Scientist: The target is an Actinomycetes protein containing the C-terminal domain of the microcin J25-processing protein McjB, and the binder is a nanobody.

Target sequence: MKARATALVKPAGNTFSGLPAAFSVLVAKVLGRQSPHRIRRVLTAVSRGARPATLAEAEAAHRAVLGSSVMMAGDGCLPRSIAVALLCRLRGRWPTWHVGAQIHPFRAHSWVVAEGVAVGETGDMSRWKSLITVGSQGDPR

Starting design: QLQLVESGGGLVQAGGSMRLSCAASRNIGMSLFGWHRQAPGKQRELVAKIFDTNTYYADSVKGRFTISRDNTKNTVYLQMNSLKVEDTAVYYCAADDMYNDGDYWGQGTQVTVSS

The two are predicted to dock like this:
């Protein structure tokens, strides 16, 4: 039996649903080049008024971002996580957005959480300490 | 692809000061930077790291070394004061770049502290 990978393949005939994702990715790429304080400030402002995203909503946004033609193979976790949050915001929702670090080994990472689950992450996230958090009620955490 | 170039190394007398620079090839908005060093015959060790305003220092350099960054110049600095002969090493700049996933290293700069 041979498994086929269908992830990251742009679905034919669904390009209309891809326009908000493409917009979110483009904005995320611009925002992701800014300082940590500016990113936190902008995302805090953008998140105002949104209700918390469900896991299903955040997972759908994550898939749409990964499938977007403007998300390049070399794009990292920061523009990806920002794009997911922005796409959720366009749909009236907000996942909790994180940037964090672990010490051993020395690494940084950015991700989103919905209903207590780190969306699209397969590893053990308990080793990561969040250094920047933007939650759905305009107050981190 | 992020490239890192160290500069500022050289020969300095014990008790002296030296400032290392690490220039990044593009805007480095949200990156975690570190300085490492490797003395002859020793394992490479972490010296200092910075993410935004958060810093970390190895015990051997606390109070003598300061890591900082200038985002307008896309540059990270290591100010080394009260240098000791034991600080002699090749110093490497490293980055964990979340914009384009990956670890990036400079080629290193020699610091030699003479008595």
């Amino acid at each position: 039996m041979k498994a086929r990978a269908t992830a990251l393949v742009k679905p034919a005939g669904n390009t209309f649903s891809g326009l908000p994702a493409a917009f979110s990715v483009l904005v995320a790429k611009v925002l992701g080049r800014q300082s940590p304080h500016r990113i936190r400030r902008v995302l805090t402002a953008v998140s105002r008024g949104a209700r918390p995203a469900t896991l299903a909503e955040a997972e759908a946004a994550h898939r749409a971002v990964l499938g977007s033609s403007v998300m390049m193979a070399g794009d990292g976790c920061l523009p990806r996580s920002i794009a997911v949050a922005l796409l959720c915001r366009l749909r009236g929702r907000w996942p909790t957005w994180h940037v964090g670090a672990q010490i051993h080994p020395f690494r940084a990472h950015s991700w989103v959480v919905a209903e207590g689950v780190a969306v699209g992450e397969t590893g053990d996230m308990s080793r990561w300490k969040s250094l920047i958090t933007v939650g759905s009620q305009g107050d981190p955490r | 692809q992020l490239q890192l170039v160290e500069s500022g190394g050289g020969l300095v007398q014990a008790g002296g000061s030296m400032r290392l620079s690490c220039a990044a090839s593009r805007n480095i908005g949200m990156s975690l930077f570190g300085w490492h060093r490797q003395a002859p015959g020793k394992q490479r060790e972490l010296v200092a790291k910075i993410f935004d305003t958060n810093t970390y220092y190895a015990d051997s350099v606390k109070g003598r070394f300061t890591i900082s960054r200038d985002n307008t110049k896309n540059t990270v600095y290591l100010q080394m004061n009260s240098l000791k002969v034991e600080d002699t090493a090749v110093y490497y700049c490293a980055a964990d770049d979340m914009y384009n996933d990956g670890d990036y290293w400079g080629q290193g700069t020699q610091v030699t502290v003479s008595s």

How does the nanobody sit?

Colleague: The structures and binding outcomes here are all computer predictions, not measurements. Numbering runs sequentially along each chain, with no antibody scheme.

In CDR3, Met98 and Tyr99 form backbone hydrogen bonds with the target's Gly76 to Leu78 stretch, and Asp103 makes a salt bridge with target Arg107. Met30 in CDR1 and Phe51 in CDR2 cover a hydrophobic patch including target Pro36, Val99, Leu131 and Ile132. Binder Leu32 and Lys49 rest against target Phe106.

Scientist: Is binding diminished by Leu32 to Tyr in CDR1?

Colleague: No, it is predicted to be undiminished. Tyrosine keeps leucine's contacts with target Phe106 and Ala108 and also reaches Arg107. The added contact brings no clear benefit, so Leu32 stays.

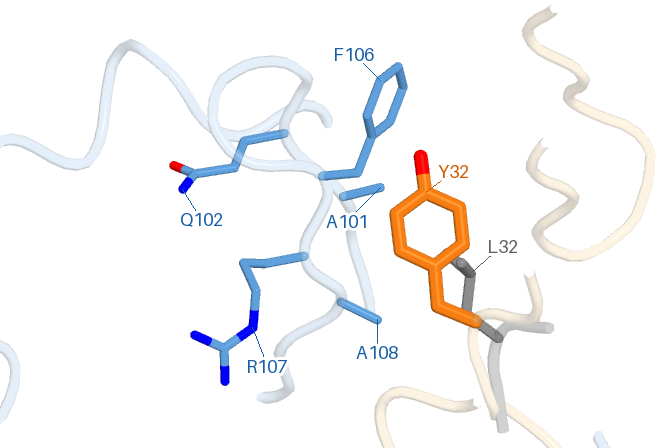
Leu32 to Tyr near target Phe106, Arg107 and Ala108, with the old side chain gray, the new one orange and target residues blue. Each close-up shows one of several predicted models, with close polar atoms joined by dashes; some don't hold up in repeat predictions, and the text doesn't count them.

Scientist: What is the net effect of Asp96 to Pro in CDR3?

Colleague: A net loss in predicted binding. Proline lies against target Phe106 and Ala108 but cannot make aspartate's hydrogen bond to the Ala108 backbone. That is the likely cost, and Asp96 stays.

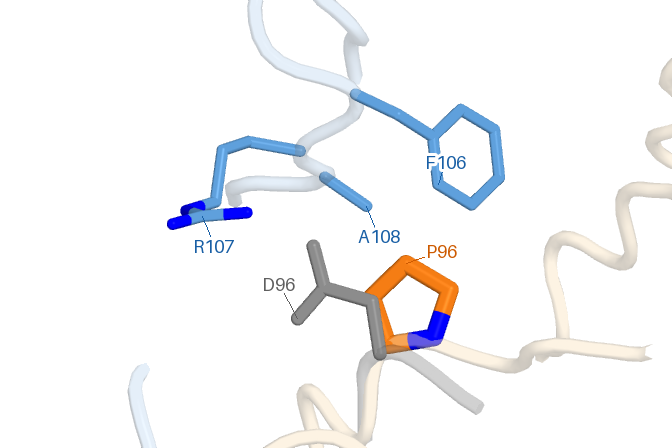
Asp96 to Pro beside target Phe106, Arg107 and Ala108.

Scientist: Would you keep or drop Asn27 to Tyr in CDR1 together with Phe51 to Lys in CDR2?

Colleague: Drop the pair; modelled binding suffers. Asn27 only grazes target Arg33, whereas tyrosine meets Gln34, Ser35 and Pro36. Lys51 keeps target Leu131 but trades Val99 for Ala108. Putting a charge on this hydrophobic surface may be costly, though the step cannot separate the edits.

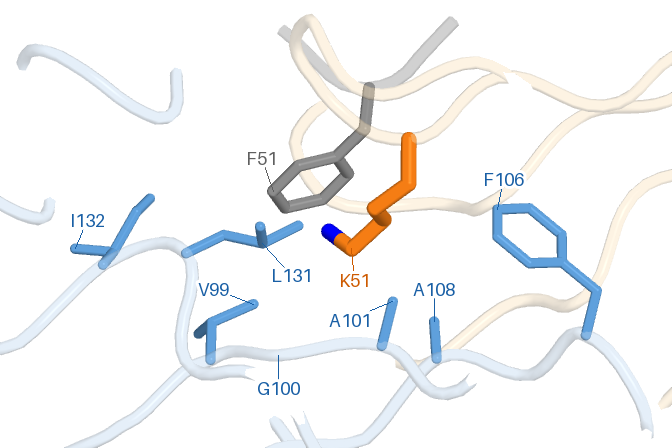
Phe51 to Lys among target Val99, Ala108 and Leu131.

Scientist: Does Asp103 to Pro in CDR3 hurt or help?

Colleague: It helps, by the prediction, and gives the new working design. The salt bridge to target Arg107 goes, and proline sits against both Arg107 and Phe106. Binder framework residues His36 and Leu46 now touch that ring too, and binder Leu32 reaches target Ala101. Covering Phe106 may be worth more than the charge pair.

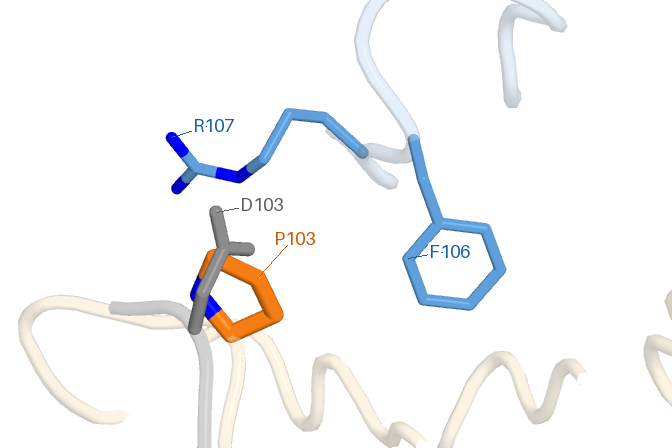
Asp103 to Pro beside target Phe106 and Arg107.

Scientist: What is your best estimate for Tyr56 to Phe in CDR2: does it strengthen, weaken or preserve binding?

Colleague: It preserves it, by this estimate. Either ring leans on target Ile103, so the hydroxyl seems dispensable. The working design keeps Tyr56.

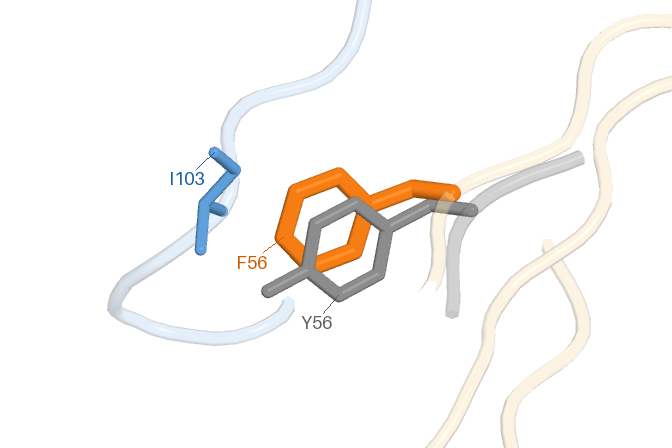
Tyr56 to Phe beside target Ile103.

Scientist: Can I order Tyr99 to Leu in CDR3 without worrying about losing binding?

Colleague: Yes, binding is expected to hold steady. Leucine gives up tyrosine's hydrogen bonds to the backbone of target Lys29, Gly32 and Arg33, and its contact with Leu78 and Pro79. It still touches Gly32 and Arg33 and keeps the backbone bond to Gly76, which may suffice. With no gain, Tyr99 stays.

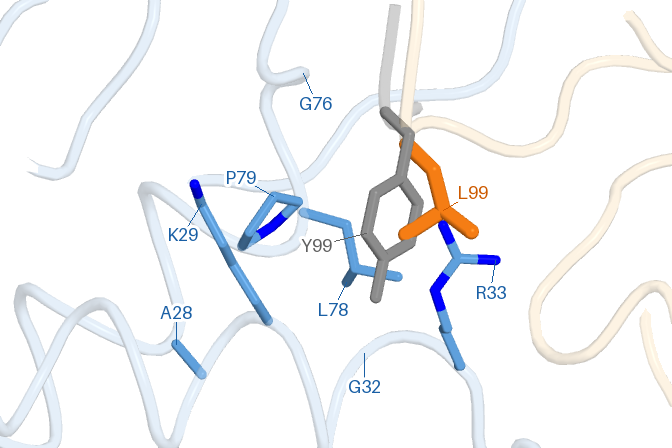
Tyr99 to Leu near target Gly32, Arg33, Gly76 and Pro79.

Scientist: Does Gly29 to Arg in CDR1 diminish binding?

Colleague: No, computed binding is about the same. Glycine only brushes target Pro36, while arginine lies along Ser35. Elsewhere, binder Tyr99 gains contact with target Lys29 but loses its hydrogen bonds to Gly32 and Arg33, so the changes may cancel. The working design is unchanged.

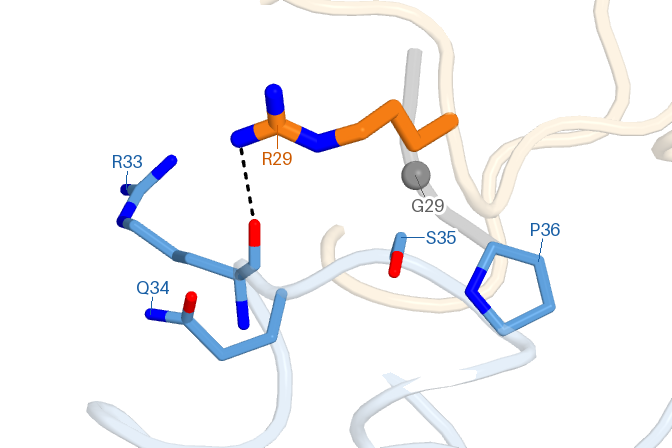
Gly29 to Arg beside target Ser35 and Pro36.

Scientist: What net effect does Asn27 to Glu have?

Colleague: No net effect is predicted. Asparagine has no lasting target contact in the working design, and glutamate hardly reaches target Arg33. An opposite charge nearby does not guarantee a salt bridge. Asn27 stays.

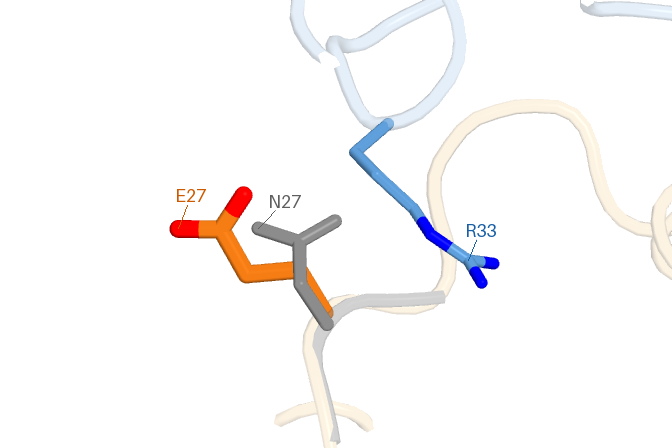
Asn27 to Glu near target Arg33.

Scientist: Keep or drop Asn100 to Arg plus Pro103 to Leu, both in CDR3?

Colleague: Keep them; predicted binding improves greatly, and this becomes the working design. Arg100, like asparagine, only skims target Gly74 and Gly76. Leu103 keeps target Phe106 but lets go of Arg107. Binder Asp101 gains contact with target Gly76 and a hydrogen bond to the Cys77 backbone, while binder Arg26 no longer sits near the similarly charged target Arg33. The loops may settle better overall, but the edited residues' own contacts do not explain so large a gain, and neither can take sole credit.

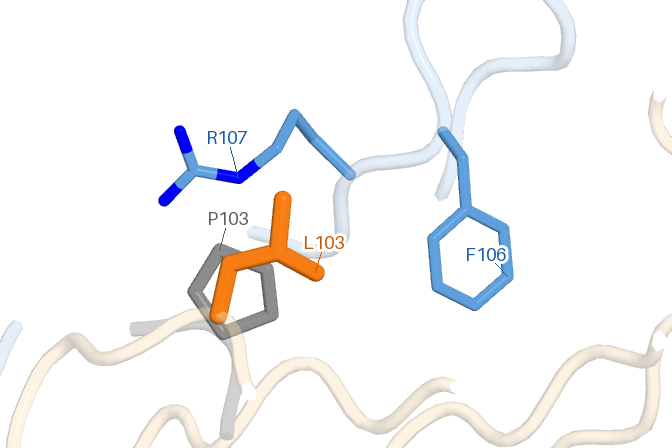
Pro103 to Leu beside target Phe106 and Arg107.

Scientist: On this working design, does Gly29 to Arg hurt or help?

Colleague: Neither, according to the prediction. Arginine again meets target Ser35. Binder Phe51 picks up target Pro36, but binder Lys49 loses a hydrogen bond to the backbone of target Gln102. The working design is unchanged.

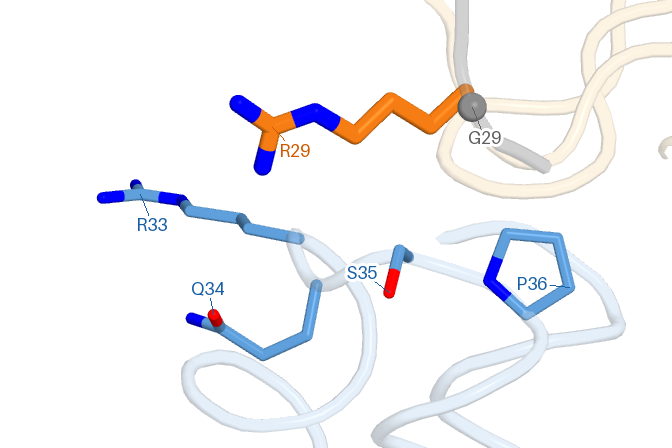
Gly29 to Arg alongside target Arg33, Gln34, Ser35 and Pro36.

Scientist: Would you estimate that Ala94 to Leu, at the base of CDR3, strengthens, weakens or preserves binding?

Colleague: It weakens it, by this estimate. Both side chains touch target Phe106, so the extra bulk finds no new partner and may crowd the ring. Binder Arg26 also returns to the vicinity of target Arg33. Ala94 stays.

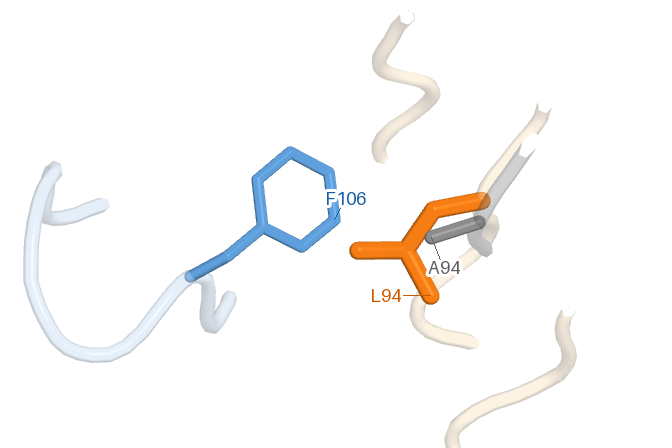
Ala94 to Leu beside target Phe106.

Scientist: Could I order Gly29 to Arg with Asp96 to Ser and not lose binding?

Colleague: Yes, binding is predicted to improve, and both edits enter the working design. Arg29 meets target Ser35 as before. Serine gives up the salt bridge that Asp96 by now makes with target Arg107, but fits against Arg107 and Ala108 and keeps the hydrogen bond to the Ala108 backbone. Since Arg29 alone is neutral, the gain probably comes from serine or from the combination. Set beside the proline result, this suggests the hydrogen bond matters more than the charge.

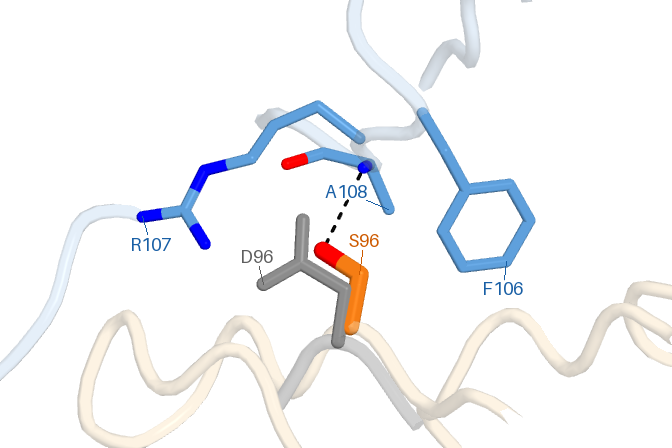
Asp96 to Ser beside target Phe106, Arg107 and Ala108.

Scientist: Is binding diminished by Arg29 to Glu in CDR1 with Asp101 to Asn in CDR3?

Colleague: No, modelled binding holds. Glu29 still touches target Ser35. Asn101 keeps the contact with target Gly76 and the hydrogen bond to the Cys77 backbone, though it loses the packing against Cys77 and a backbone hydrogen bond to Arg107. Neither original charge looks essential, unless the edits offset each other. Arg29 and Asp101 stay.

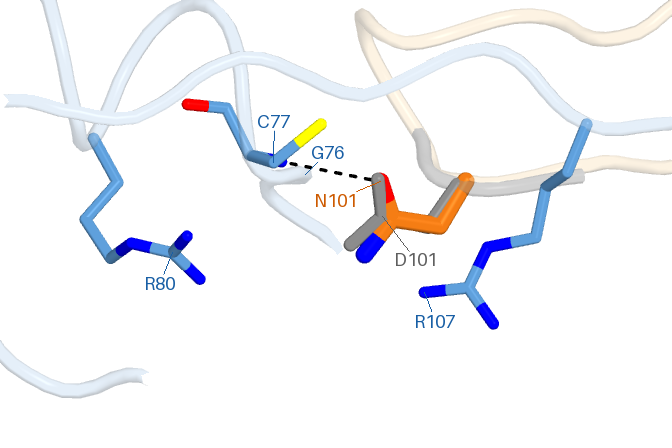
Asp101 to Asn among target Gly76, Cys77, Arg80 and Arg107.

Scientist: What is the net result of Phe51 to Trp with Ala94 to Val?

Colleague: A net loss in computed binding, so neither is adopted. Tryptophan covers the same target residues as phenylalanine: Pro36, Val99, Leu131 and Ile132. Valine still meets target Phe106, but binder Leu103 loses its contact with that ring. Crowding at position 94 would fit the earlier leucine result, although tryptophan may share the blame.

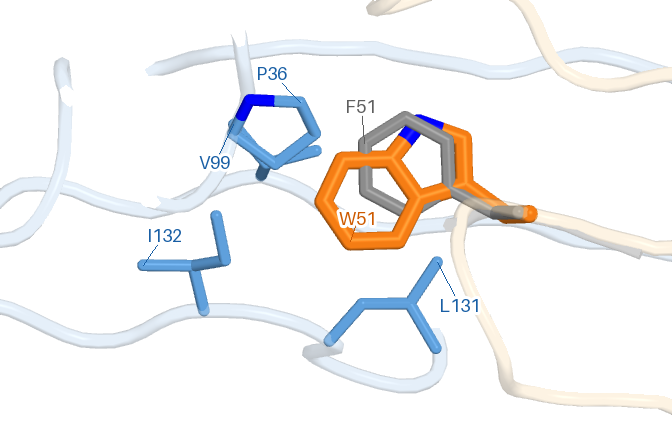
Phe51 to Trp among target Pro36, Val99, Leu131 and Ile132.

Scientist: Would you keep or drop Phe51 to Val?

Colleague: Drop it; predicted binding suffers. Valine holds on to target Leu131 but not Pro36, Val99 or Ile132. Being hydrophobic is apparently not enough without the reach to span the patch.

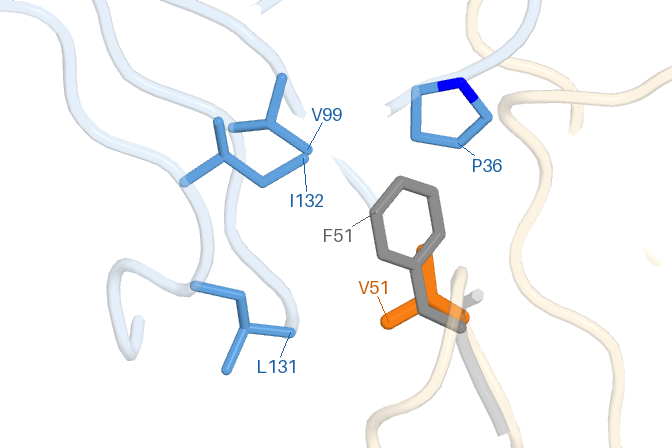
Phe51 to Val among target Pro36, Val99, Leu131 and Ile132.

Scientist: Which design comes out best overall?

Colleague: The one carrying Gly29 to Arg, Asp96 to Ser, Asn100 to Arg and Asp103 to Leu. It is predicted to bind far better than the start, with a confidently modelled interface.

Final design: QLQLVESGGGLVQAGGSMRLSCAASRNIRMSLFGWHRQAPGKQRELVAKIFDTNTYYADSVKGRFTISRDNTKNTVYLQMNSLKVEDTAVYYCAASDMYRDGLYWGQGTQVTVSS

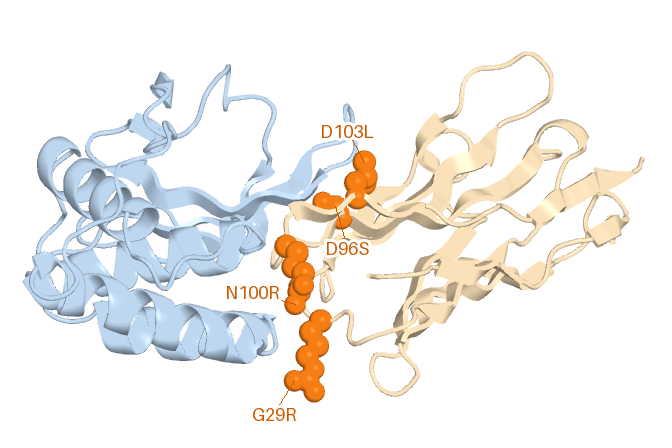
The final complex, with the target pale blue, the binder pale orange and side chains that differ from the start as orange spheres.

Scientist: What does this target want from a binder?

Colleague: The predictions favor a close, largely nonpolar fit around target Phe106, supplied by binder Leu32, His36, Leu46, Lys49, Ala94 and Leu103. They favor a nonpolar residue over aspartate at 103 and a small one at 94. On the patch around target Pro36 and Val99, they favor phenylalanine at 51, alongside Met30.

Binder Met98, Tyr99 and Asp101 hydrogen-bond to the target backbone from Gly76 to Leu78, and position 96 appears to suit a small polar side chain that can bond to the backbone of target Ala108. Salt bridges to target Arg107 seem optional, and binder positions 27, 29, 56 and 99 tolerate some change. The predictions argue against proline at 96, extra bulk at 94, and a short or possibly a charged side chain at 51.